Mutating a nanobody against an acyltransferase

The target was an acyltransferase from the Bacteroidota/Chlorobiota group.

Target sequence: MSLASRTTQAPGGPGARRRAGRLVPYQPHPVNQLTATAMHILSTITRRIDKRRAELEAAGEPAGPIALARILWRGMFHIISARWYLRGCSRRGRMVSTIGKPMIRATGTIELDDEVRIISWPVQAKILVDRPGAVLKVGRNSRLNGLHLSVSHSVTIGDNVRIAPYTIIIDNDYHKVDDHFSDEGSRAGIVIEDNVWIAMDARILKGVRIGEGAVVALGALVTRDVPPWSVVAGVPAKVIKTLTPTLS

Starting nanobody, numbered sequentially along the chain: QVQLVETGGGLVQPGGSLRLSCAASGFDFDESIVGWARQVPGKGLEWVSYINIGFKAKYQDSVKGRFTISRDNAKSTVYLQMNSLKPEDTAVYYCATITFDLYTGEVNESWGQGTQVTVSS

All structures and outcomes here came from comparing computed predictions, and none was measured.

The first design made F55G in the binder's CDR2, where F55 had no consistent contact with the target. With this mutation, predicted affinity was roughly preserved. Glycine found no partner either, suggesting that the ring contributed little. The starting design remained the parent.

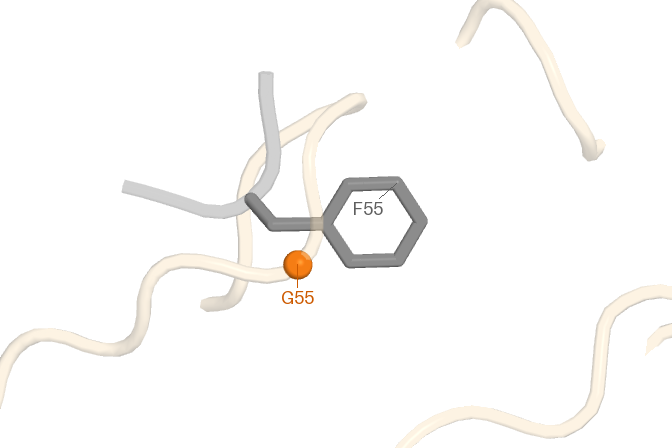
F55G, with the old side chain gray and the new residue orange; target residues, blue in other close-ups, are too distant to appear. In every panel, a dashed line is a polar contact in that particular model; the text follows the consensus of the predictions, so the two can differ.

The next design combined E31D, F55H and Y103V. Binder E31 had formed salt bridges with target R143 and R162, Y103 had grazed target M200, and F55 had been free. The variant's predicted affinity was lower than the parent's. It could not be placed reliably on the target, so contacts offered no explanation.

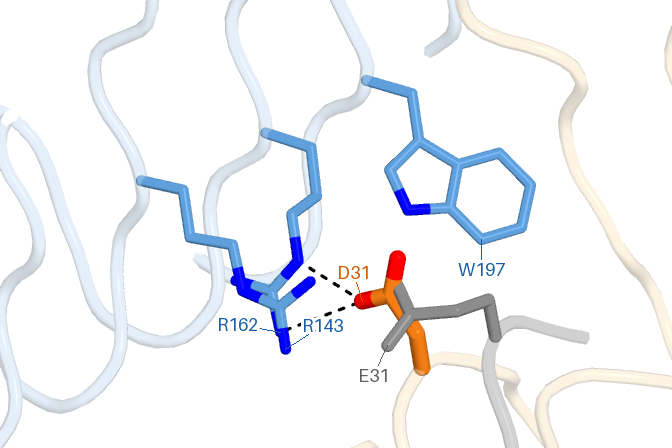
E31D beside target R143, R162 and W197.

I33F, K56S and F100L came next. Binder I33 had rested on target W229, and F100 on target W197, A199 and V215, while K56 had no regular partner. When these mutations went in, computed affinity fell sharply. No dependable binding position emerged. Reshaping either hydrophobic contact may have spoiled the fit.

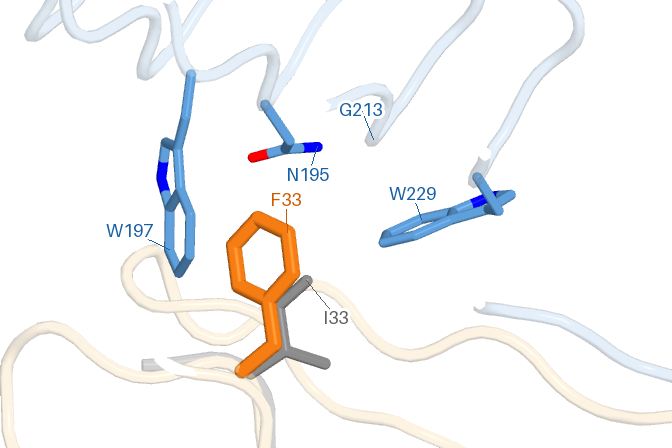
I33F near target N195, W197 and W229.

Another design made E31L, Y50D and I98F. Binder E31 had paired with the target arginines, Y50 had packed against and hydrogen-bonded to target W229, and I98 had leaned on target L243. This form was predicted to grip far less tightly, and its placement was uncertain. Losing the salt bridges or putting a charge against tryptophan could each have been costly.

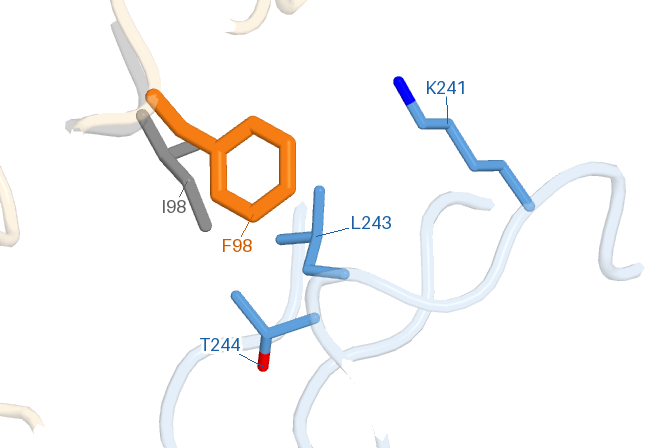
I98F overlaid on the parent's pose, with target K241, L243 and T244.

I33F was then joined by I53H and E109V. Binder I33 had contacted target W229, I53 had lain against target N160, and E109 had skimmed target K241, L243 and T244. With these changes, modelled affinity dropped steeply, leaving no trustworthy arrangement. Phenylalanine may have been too bulky at position 33, although it was not tested alone.

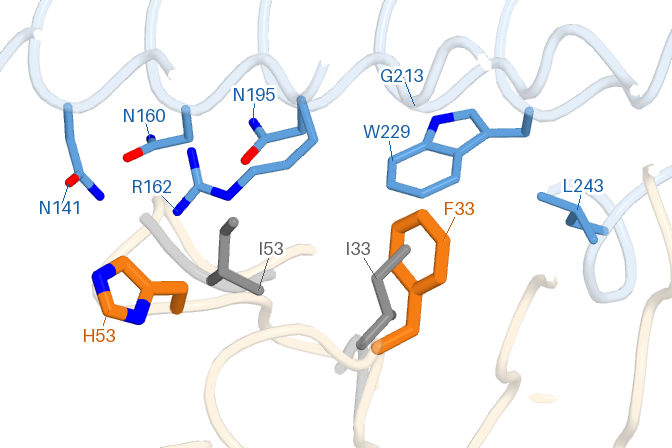
I53H and I33F overlaid on the parent's pose, with target N160, N195 and W229.

E31D alone shortened the binder side chain that had reached target R143 and R162. Its predicted affinity was lower than the parent's, and its position on the target was unresolved. Aspartate keeps the charge but is one methylene shorter, so these salt bridges probably depended on reach as well as charge.

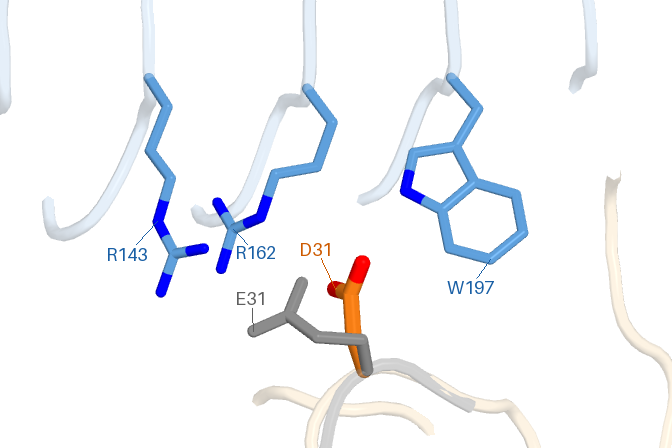
E31D overlaid on the parent's pose, with target R143, R162 and W197.

Next came Y59W, Y103H and G105L. Binder Y59 had no lasting contact, while Y103 and G105 had brushed target M200 and A199, respectively. Once the mutations were in, expected affinity fell a long way, with no reliable complex to inspect. Leucine might have crowded the CDR3 loop or resisted a backbone shape that glycine allowed.

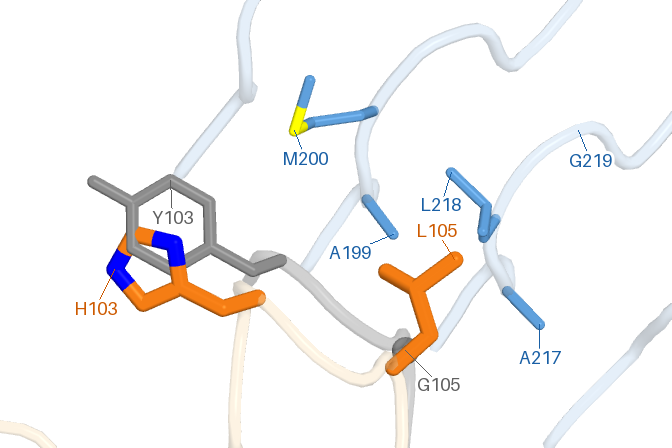
G105L and Y103H overlaid on the parent's pose, with target A199, M200 and L218.

F100V, L102Y and G105P all altered CDR3. Binder F100 had covered target W197, A199 and V215, L102 had met target A164, and G105 had just reached target A199. This form was predicted to hold much more weakly and had no clear placement. A smaller hydrophobic anchor or a proline-constrained backbone could have been responsible.

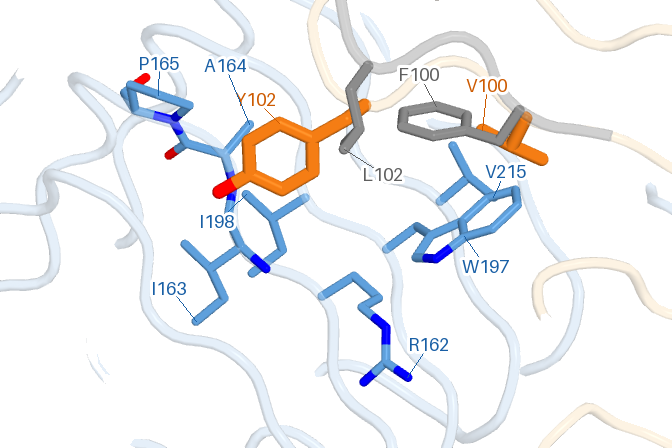
L102Y and F100V overlaid on the parent's pose, with target A164, W197 and V215.

Y50I, I53Q and K58Q altered CDR2, still in the starting design. Binder Y50 had engaged target W229, I53 had touched target N160, and K58 had formed a salt bridge with target E212. With these mutations, predicted affinity climbed, and the design became the parent.

The binder shifted: I50 lay against target W229 and P245, Q53 grazed target N195 and W197, and Q58 rested on target W229. Binder N52 gained a hydrogen bond to target E212 and contact with target W229. Better packing around that tryptophan may have outweighed the lost bonds, but no single mutation could be credited.

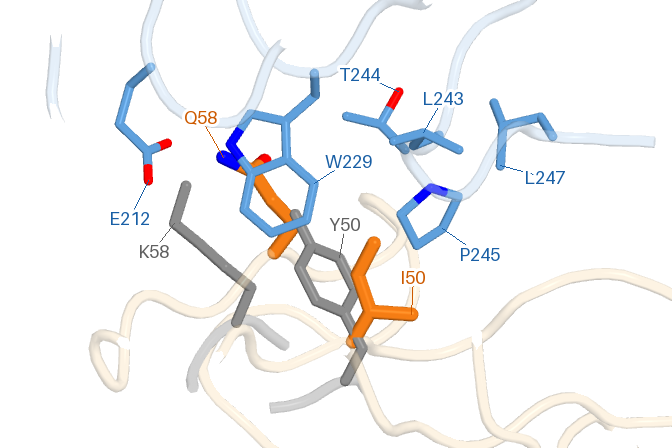
Y50I and K58Q with target E212, W229 and P245.

Y103H was made in this parent, where binder Y103 had sat against target M200. The variant's computed affinity was lower. The binder moved, with H103 still on target M200 and Q53 now resting on target W197, so the contacts did not readily explain the loss. A smaller, more polar ring was perhaps a poorer partner for methionine.

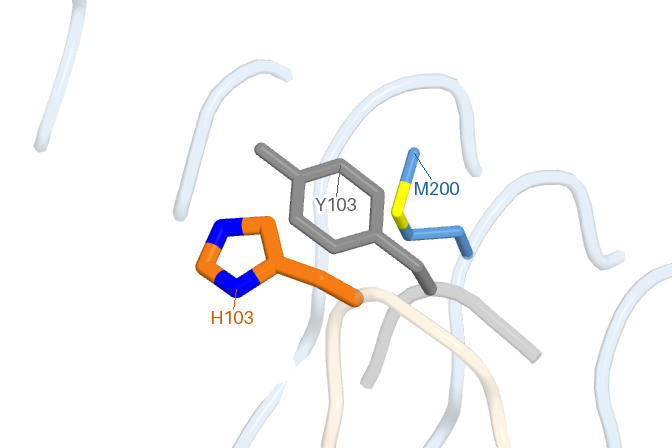
Y103H beside target M200.

Q58K restored the original lysine where binder Q58 had touched target W229. When it went in, predicted affinity rose greatly, and this design became the parent, retaining Y50I and I53Q.

The pose changed again. Binder K58 lay along target W229, L247 and S248 without regaining its salt bridge. Binder I50 reached target L247, and Y59 formed a backbone hydrogen bond with target S248. Lysine's long chain may have helped seat the target's C-terminal tail. That apparently outweighed binder W47 leaving target P245, binder L102 leaving target R162, and binder D28 approaching the like-charged target E55.

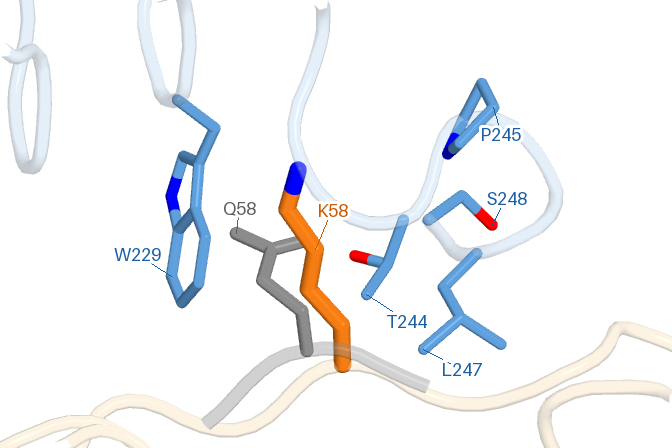
Q58K with target W229, L247 and S248.

I33F, N52Q and L102Y followed. Binder I33 and N52 had both contacted target W229, N52 had hydrogen-bonded to target E212, and L102 had leaned on target W197. This form was predicted to grip far less tightly and could not be positioned with confidence. Every substitution added bulk, making crowding a plausible cause.

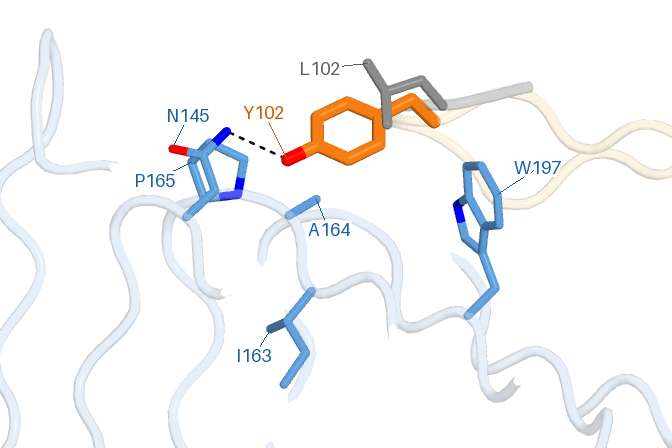
L102Y near target A164, P165 and W197.

Another design carried E31P, Y59F and G105A. Binder E31 had paired with target R143 and R162, the Y59 backbone had bonded to target S248, and G105 had skirted target A199 and V215. With these mutations, modelled affinity plunged, and the binding geometry was uncertain. Losing the glutamate was a likely contributor, since even aspartate had been a poor substitute.

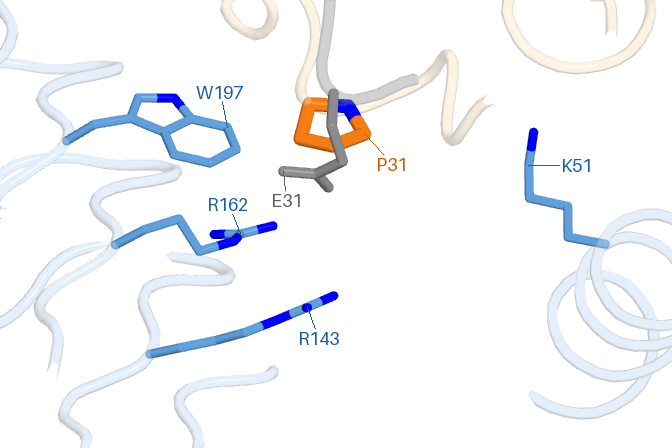
E31P with target K51, R143 and R162.

K58H, F100A and D101M were made together. Binder K58 had lined target W229 and the tail, F100 had nestled among target W197, V215 and L243, and D101 had made a backbone hydrogen bond with target W197. Predicted affinity was far below the parent's, with no credible pose. Alanine probably left a hydrophobic gap, though the other mutations may have mattered too.

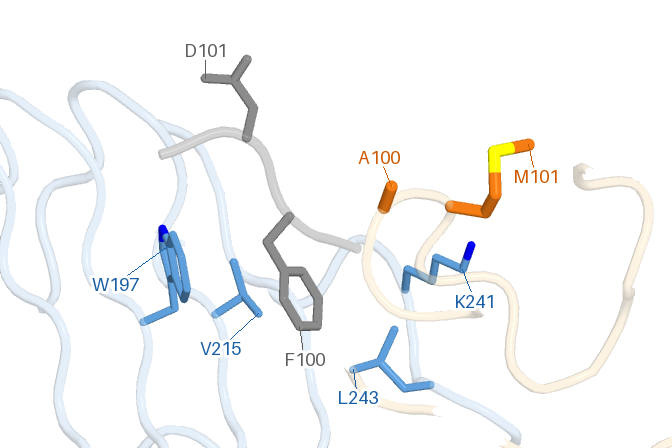
F100A and D101M overlaid on the parent's pose, with target W197, V215 and L243.

I50W, K58T and D101F came next. Binder I50 had fitted against target W229, T244 and L247, K58 against target W229, L247 and S248, and D101 had bonded to target W197. When these went in, computed affinity fell heavily. The binder shifted, leaving W50 on target P245 and both T58 and F101 without stable partners. Binder N52 traded target E212 and W229 for N195, while L102 and Y103 picked up target R162 and A164, respectively. The bulky tryptophan and short threonine may together have dislodged CDR2.

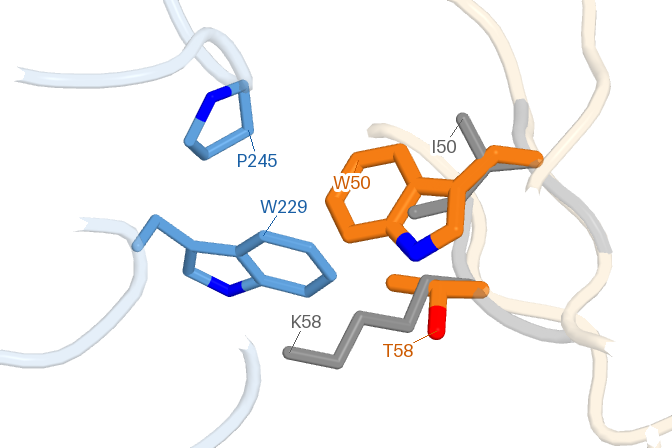
I50W and K58T, with the parent overlaid on the new pose, beside target W229 and P245.

A further design combined E31L, L102F and E109Y. Binder E31 had formed salt bridges with target R143 and R162, as had E109 with target K241, while L102 had touched target W197. This form was predicted to hold far less tightly. Binder L31 met target W197, F102 spread over target A164, P165 and W197, and N52 gained target N195, but Y109 only brushed target K241, T244 and T246. The added packing apparently could not replace the charge pairs.

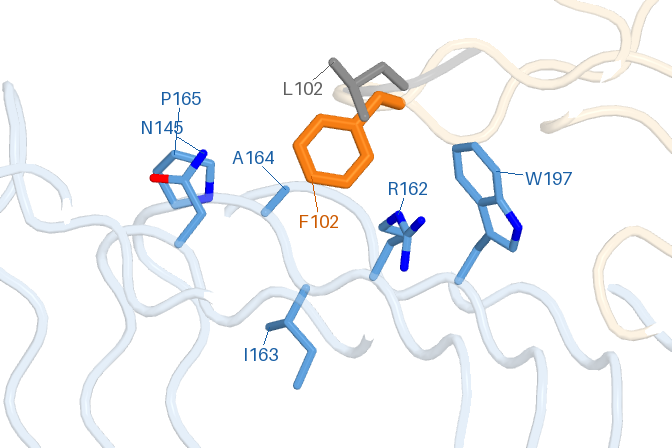
L102F with target A164, P165 and W197.

The best design overall was the parent produced by Q58K. It differed from the start only by Y50I and I53Q and had far higher predicted affinity, although confidence in its modelled interface was moderate.

Final sequence: QVQLVETGGGLVQPGGSLRLSCAASGFDFDESIVGWARQVPGKGLEWVSIINQGFKAKYQDSVKGRFTISRDNAKSTVYLQMNSLKPEDTAVYYCATITFDLYTGEVNESWGQGTQVTVSS

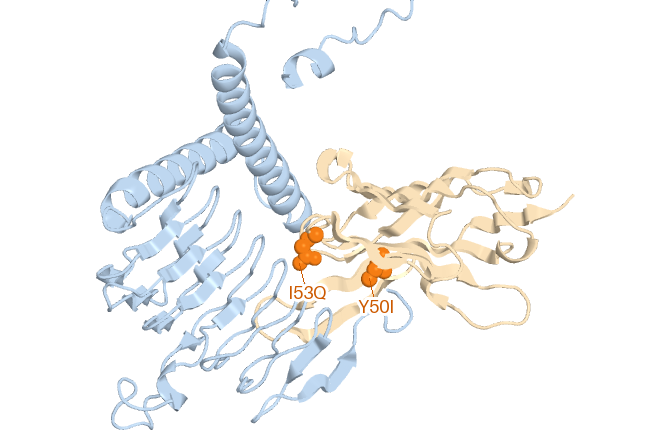
The final complex, with the target pale blue, the binder pale orange, and Y50I and I53Q as orange spheres.

Around target W229 and the C-terminal tail, the predictions favored binder I33, I50, N52 and K58: medium-sized aliphatic groups, a short amide bonding to target E212, and a long lysine. Polar Q53, beside target N195, was favored along with I50, though their effects were never separated. Across target W197, V215, L243 and M200, they favored the hydrophobic surfaces of binder F100, L102 and Y103. They also favored binder glutamates at 31, reaching target R143 and R162, and at 109, facing target K241.

The firmest preferences came from single mutations in the binder: glutamate over aspartate at 31, lysine over glutamine at 58, and tyrosine over histidine at 103. More tentatively, the combined mutations argued against enlarging I33, L102 or G105, shrinking F100, placing aspartate or tryptophan at 50, or exchanging the interface glutamates for hydrophobic side chains.